The binder, a nanobody, covers a surface of helices, strands and loops on NADH dehydrogenase from Pseudomonadota, where nonpolar side chains lie among charged ones.

Target sequence: MPSGSPRASRAPSDQRMKMSRERDAGGPIVRGLSAAGFRLDETTVLSAALLTVSDAEAWTPPPLAELTEEALAPILEPAPEFILIGTGDTLARPPRALVDALDARGIGVEAMDSRAAAKAWGVLRSEGRQIGAALYPLGGDPQR

Starting nanobody: EVQLVESGGGLVQAGGSLRLSCVASGITVEDSILAWYRQPPGNERDWVATILRRIISYADSVKGRFTVSRDNAKNTLYLQMNSLEPEDTATYYCWDAFNDIWGQGTLVTVSS

This is the structural model for those sequences.
Amino acid sequence: MPSGSPRASRAPSDQRMKMSRERDAGGPIVRGLSAAGFRLDETTVLSAALLTVSDAEAWTPPPLAELTEEALAPILEPAPEFILIGTGDTLARPPRALVDALDARGIGVEAMDSRAAAKAWGVLRSEGRQIGAALYPLGGDPQR
Amino acid sequence: EVQLVESGGGLVQAGGSLRLSCVASGITVEDSILAWYRQPPGNERDWVATILRRIISYADSVKGRFTVSRDNAKNTLYLQMNSLEPEDTATYYCWDAFNDIWGQGTLVTVSS
């Protein structure tokens, strides 16, 4: 149950499924960001994460230039409409071979820095879309 | 500094149309994650629509009636609202997800 009455936020609801679920009611959302990572609830902070509409997993990502479908497997089944790739502190480009392979399966890819991806995740998930996200760690200069 | 300024709200009869604008500065709307939200009187803000590059998403309650677009030359995000219903009465806000910046809102009142 996301506590959130984030101020302006828009935390509201991924409401296609107004069913009662555990603490992950409606699936994971990123509630906060820091140098330590992506906060999902009061006790869970992941330095890098794979997100689906129902689950979040800690992730040990390969270097971005070496990212492949295999590394993303947990967010690709069932196949989402598209995935967000948070590329860390700044926008970087995922490998073209990866983007092309996913496009051939009908899966879009949207790359952005990880803070933007985490925020977009919350918005897009509340829209009821079938999406995934892979979030590279924040580091270096986490302020922004 | 990022600023978002909404305009275009007003009073309209049910079944009518309005187009809202959100003029941005300090960001480029083409490269941003932007959304429209609305706050009905006495209620919480509800998501309306998001634009992320070419991906546009709508709340079920507005699909088919509302359309988001942008004009990159004017750095402006639009919300075209058609077939308005009294339930659409709200203050409409533009939001920049990356910077977590909101505009001041523009009021839309739909009367029956």
């Amino acid at each position: 149950m996301p506590s959130g009455s984030p101020r302006a936020s828009r935390a509201p609801s991924d409401q296609r499924m107004k069913m009662s679920r555990e603490r992950d009611a409606g699936g994971p959302i990123v509630r906060g960001l820091s140098a330590a990572g992506f906060r999902l609830d009061e006790t869970t902070v992941l330095s890098a994460a794979l997100l689906t509409v129902s689950d979040a997993e800690a992730w040990t990502p390969p270097p971005l230039a070496e990212l492949t479908e295999e590394a993303l497997a947990p967010i690709l089944e069932p196949a989402p409409e598209f995935i967000l790739i948070g590329t860390g502190d700044t926008l970087a480009r995922p490998p073209r071979a990866l983007v092309d392979a996913l496009d051939a399966r009908g899966i879009g890819v949207e790359a952005m820095d990880s803070r933007a991806a985490a925020k977009a995740w919350g918005v897009l998930r509340s829209e009821g879309r079938q999406i995934g996200a892979a979030l590279y760690p924040l580091g270096g200069d986490p302020q922004r | 500094e990022v600023q978002l300024v909404e305009s275009g709200g007003g009073l309209v009869q049910a079944g009518g149309s309005l187009r809202l604008s959100c003029v941005a500065s300090g960001i480029t709307v083409e490269d941003s994650i932007l959304a429209w939200y609305r706050q009905p009187p006495g209620n919480e803000r509800d998501w309306v629509a998001t634009i992320l590059r070419r991906i546009i998403s709508y709340a079920d309650s507005v699909k088919g009636r509302f359309t988001v677009s942008r004009d990159n030359a004017k750095n402006t995000l639009y919300l075209q609202m058609n077939s308005l219903e009294p339930e659409d009465t709200a203050t409409y806000y533009c939001w920049d997800a990356f910077n977590d910046i909101w505009g001041q809102g523009t009021l839309v009142t739909v009367s029956s």

All structures and binding changes here are computed predictions, not laboratory measurements. Numbering is sequential along each chain, with no antibody scheme. Every mutation is in the binder, and each variant is built on and compared with the baseline, the best design so far.

Problem: In CDR2, Ile55 rests against target Phe82 and Glu110, while Ser57 hydrogen-bonds to target Glu127 and Arg129. What does I55L+S57A do?

Solution: The pair is expected to hurt, and the variant cannot be placed reliably on the target. Losing the serine hydroxyl is a plausible cause, though leucine may contribute.

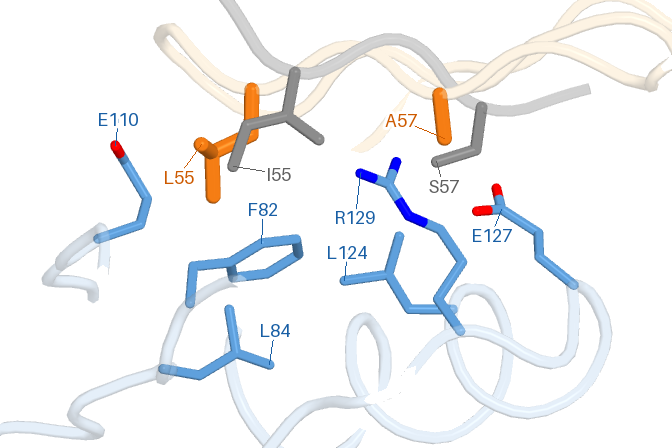
I55L+S57A, with old side chains gray, new ones orange, and target residues, including Phe82, Glu110, Glu127 and Arg129, blue. Here and below, any dashes link polar atoms that lie close in one sampled model; the text follows the consensus of the predictions, so the two can differ.

Problem: Leu52, also in CDR2, lies against target Met112, and Ser57 bonds to target Glu127 and Arg129. How does L52Y+S57T fare?

Solution: It scores below the baseline, with an uncertain binding geometry. Threonine keeps a hydroxyl, but both replacements add bulk, so either might crowd the interface.

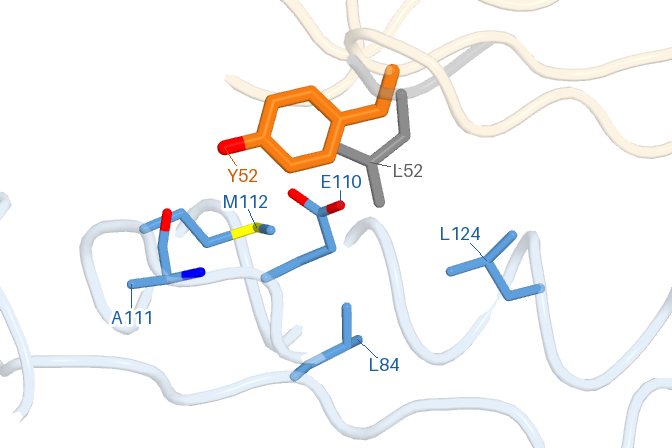
L52Y, overlaid on the earlier pose, near target Leu84, Met112 and Leu124.

Problem: What if S57A alone alters the serine that links target Glu127 and Arg129?

Solution: The predicted effect is negative, and no dependable pose emerges. Alanine lacks only the hydroxyl, which suggests that those hydrogen bonds matter.

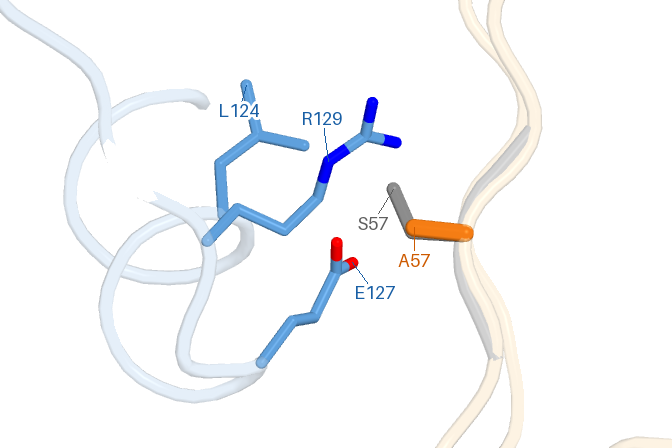
S57A, overlaid on the earlier pose, beside target Leu124, Glu127 and Arg129.

Problem: Ile56 in CDR2 only grazes target Arg129. Does I56T make a difference?

Solution: It is expected to help, and it enters the baseline. The binder shifts, Thr56 makes a backbone hydrogen bond to Arg129, and binder Leu52 leaves target Met112. A backbone bond does not require threonine, so the benefit may be indirect.

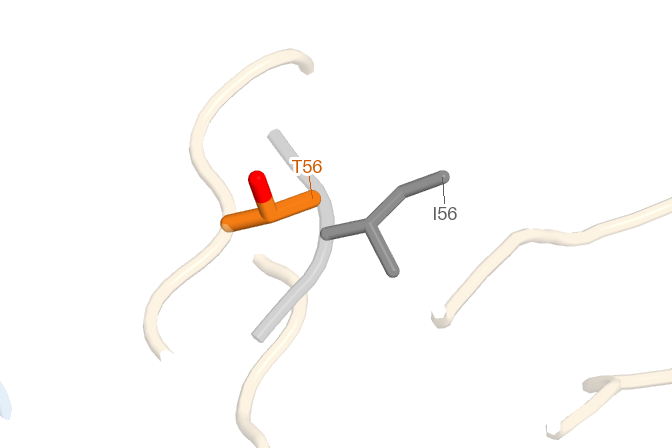
I56T, with no target residue near enough to draw.

Problem: Ile33 in CDR1 now contacts Lys119, Ala120 and Val123 on a target helix, while Ile55 meets Phe82 and Glu110 on the target's strands. What follows from I33F+I55W?

Solution: This variant scores far above the baseline and replaces it. Phe33 touches target Ala120, Val123 and Leu124. Trp55 covers target Phe82, Gly108 and Glu110 and hydrogen-bonds to that glutamate. As the pose adjusts, binder Leu52 loses its packing against target Ala120, as does binder Phe98 against target Lys119. The larger side chains probably fill the surface better, but their shares of the gain are not separated.

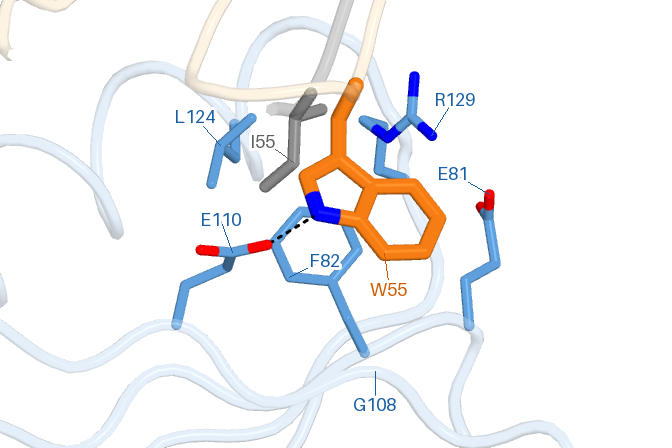
I55W among target Phe82, Gly108 and Glu110.

Problem: Thr56 bonds through its backbone to target Arg129. What happens when T56I restores the original residue?

Solution: The predicted effect is about neutral, and Thr56 stays. Ile56 makes the same bond despite a shift in pose, so this side chain seems to matter little in the present setting.

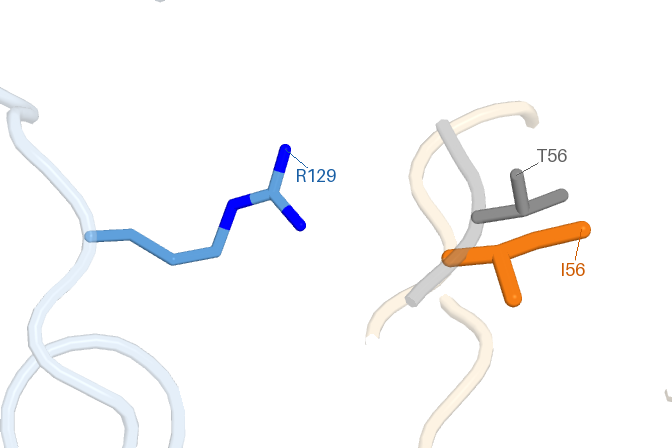
T56I beside target Arg129.

Problem: Arg53 in CDR2 lies against target Glu110, forms a salt bridge with it, and hydrogen-bonds to the backbone of target Ala111. What does R53H bring?

Solution: It is expected to hurt greatly. In an altered pose, His53 still touches and hydrogen-bonds to Glu110, but the salt bridge and the Ala111 bond are gone. Shorter and mostly uncharged, histidine probably cannot serve both partners.

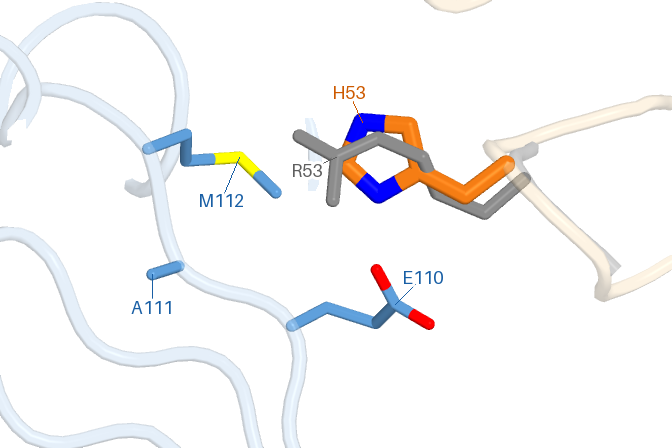
R53H with target Glu110, Ala111 and Met112.

Problem: Phe33 sits on target Ala120, Val123 and Leu124. How does F33N compare?

Solution: It scores far below the baseline, and its placement is uncertain. A small polar amide is likely a poor match for this nonpolar patch.

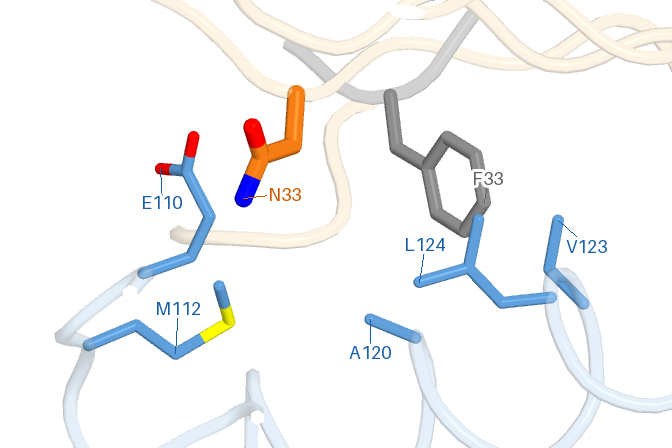
F33N near target Ala120, Val123 and Leu124.

Problem: Arg53 engages target Glu110 and Ala111, whereas its neighbor Arg54 just brushes target Gly108 and Glu110. What about R53S+R54E?

Solution: The predicted effect is strongly negative, with no trustworthy pose. Serine cannot form the salt bridge, and the new glutamate may repel Glu110. Either could be responsible.

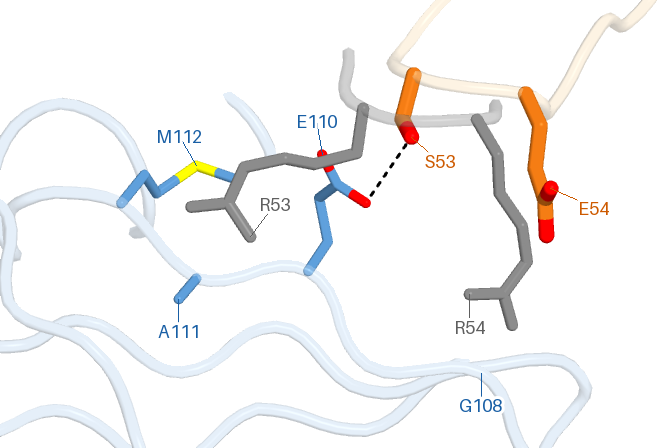
R53S+R54E alongside target Gly108, Glu110 and Ala111.

Problem: Ser57 bonds to target Glu127 and Arg129, and Trp95 in CDR3 leans on target Val123. Where does S57L+W95Q land?

Solution: It scores far below the baseline and yields no reliable contacts. Removing a hydroxyl from charged partners and a ring from a nonpolar one may both be costly.

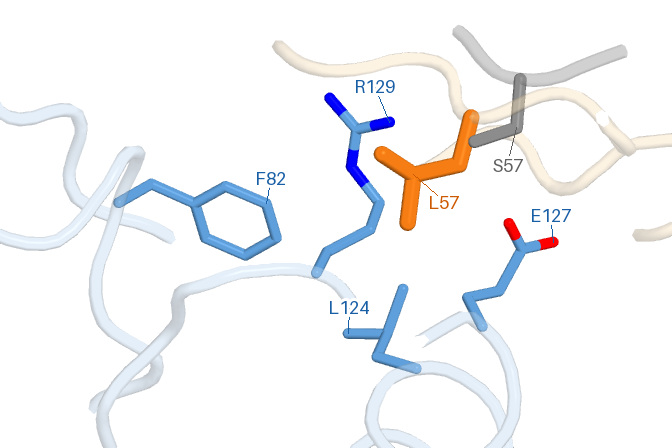
S57L with target Phe82, Glu127 and Arg129.

Problem: Trp55 spans target Phe82, Gly108 and Glu110, hydrogen-bonding to the last. What is the effect of W55F?

Solution: The mutation is expected to hurt badly. The binder moves, and Phe55 touches the same residues without the hydrogen bond. Tryptophan's ring NH therefore seems important, perhaps along with its broader surface.

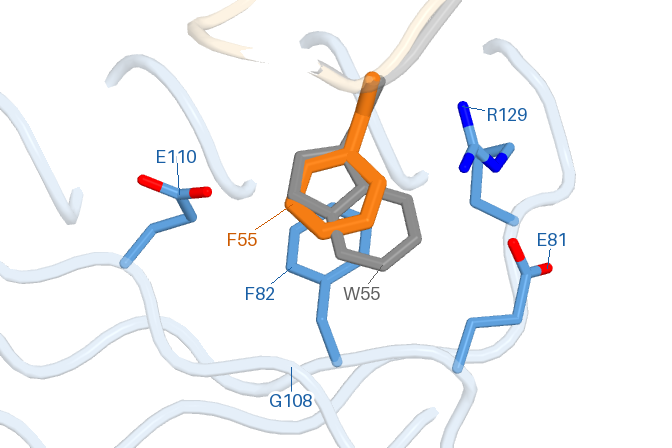
W55F against target Phe82, Gly108 and Glu110.

Problem: How does F33W play out where Phe33 meets target Ala120, Val123 and Leu124?

Solution: Its predicted effect is strongly negative. No pose is convincing enough to show why, but the double ring may be too large for this spot.

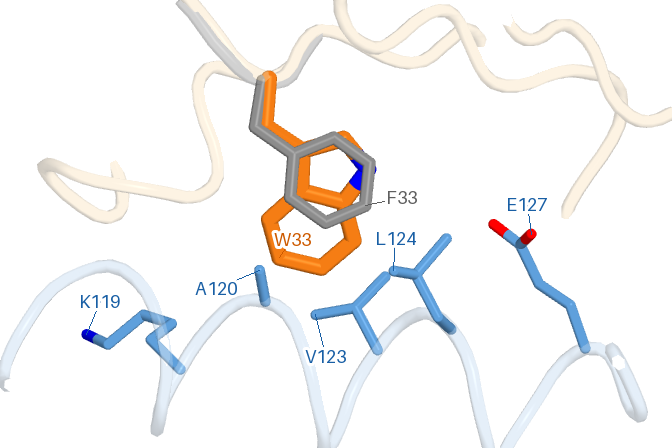
F33W, overlaid on the earlier pose, by target Ala120, Val123 and Leu124.

Problem: Phe33 occupies that same patch, and Thr50 in CDR2 touches and hydrogen-bonds to target Glu127. What does F33Y+T50V do?

Solution: The variant scores far below the baseline, its position unresolved. Tyrosine may push a hydroxyl into nonpolar surroundings, while valine removes one that suits the glutamate. Neither can be singled out.

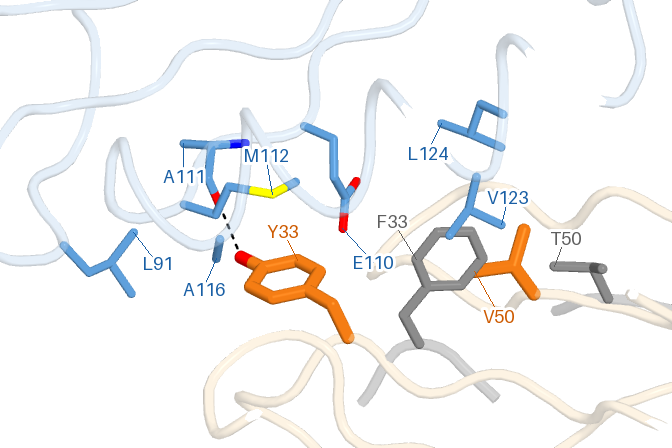
F33Y+T50V near target Met112, Ala116, Val123 and Leu124.

Problem: Suppose F33M replaces the ring on target Ala120, Val123 and Leu124 with an unbranched chain. What then?

Solution: The predicted effect is positive, and Met33 is carried forward. It contacts the same residues, while the pose shifts and the binder's framework Trp47 gains a hydrogen bond to target Glu127. Flexible and nonpolar, methionine may let the surrounding interface settle better.

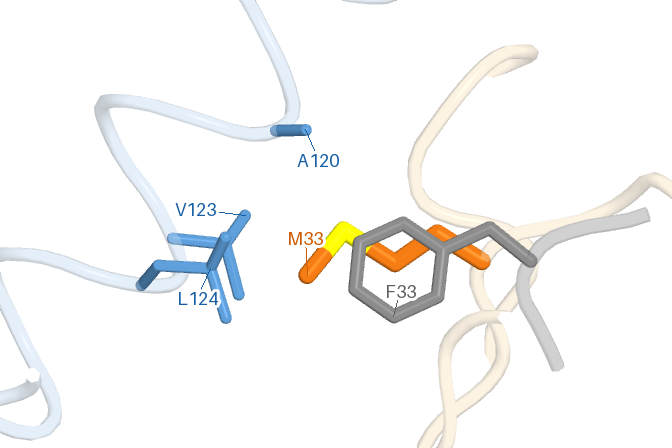
F33M with target Ala120, Val123 and Leu124.

Problem: Arg54 has only glancing contact with target Gly108 and Glu110. How does R54K fare?

Solution: It scores about level with the baseline, so Arg54 remains. After a shift in pose, Lys54 skims Glu110. This peripheral position apparently accepts either positive side chain.

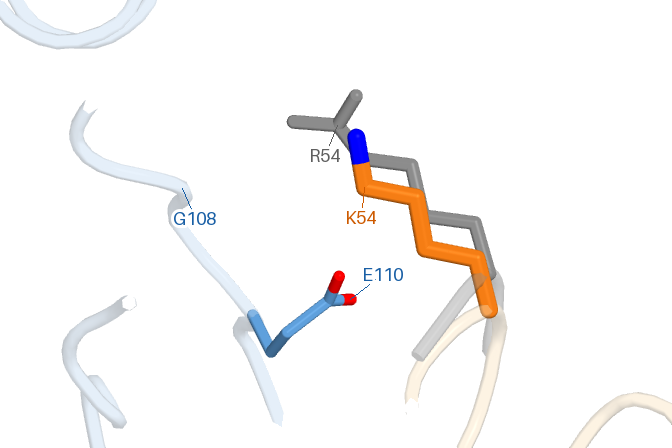
R54K beside target Gly108 and Glu110.

The best design overall carries I33M+I55W+I56T. It scores far above the start, and its interface is predicted with confidence.

Final sequence: EVQLVESGGGLVQAGGSLRLSCVASGITVEDSMLAWYRQPPGNERDWVATILRRWTSYADSVKGRFTVSRDNAKNTLYLQMNSLEPEDTATYYCWDAFNDIWGQGTLVTVSS

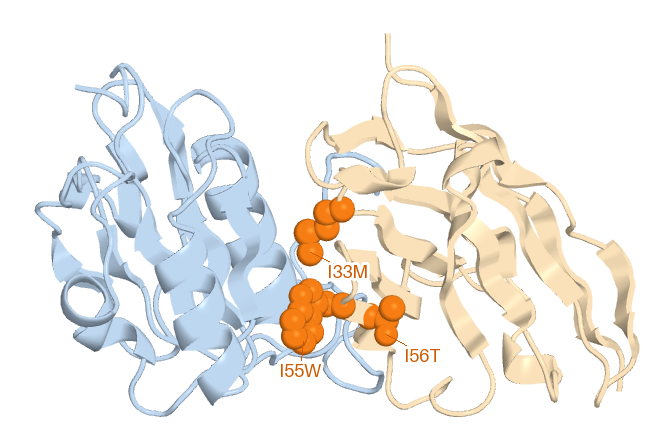
The final complex, with the target pale blue, the binder pale orange, and the side chains of I33M+I55W+I56T as orange spheres.

The predictions favor a medium-sized nonpolar side chain at binder position 33, facing target Ala120, Val123 and Leu124, with methionine ahead of phenylalanine. Around target Glu110, they favor binder Arg53 for its charge and reach, and Trp55 for a broad ring that donates a hydrogen bond. At target Glu127 and Arg129, they favor the small, hydroxyl-bearing Ser57 of the binder.

Other modelled contacts are not tested in isolation. Binder Trp47 and Thr50 bond to target Glu127, Leu52 again meets target Met112, and Trp95 and Phe98 cover the target helix. Framework Tyr37 and residues 45 to 47 meet the target loop from Ser20 to Glu22.

Binder position 54 tolerates lysine, and position 56 tolerates isoleucine once Phe33 and Trp55 are present. The predictions argue against asparagine or tryptophan at 33, and against giving up the salt bridge at 53 or the side-chain hydrogen bonds at 55 and 57.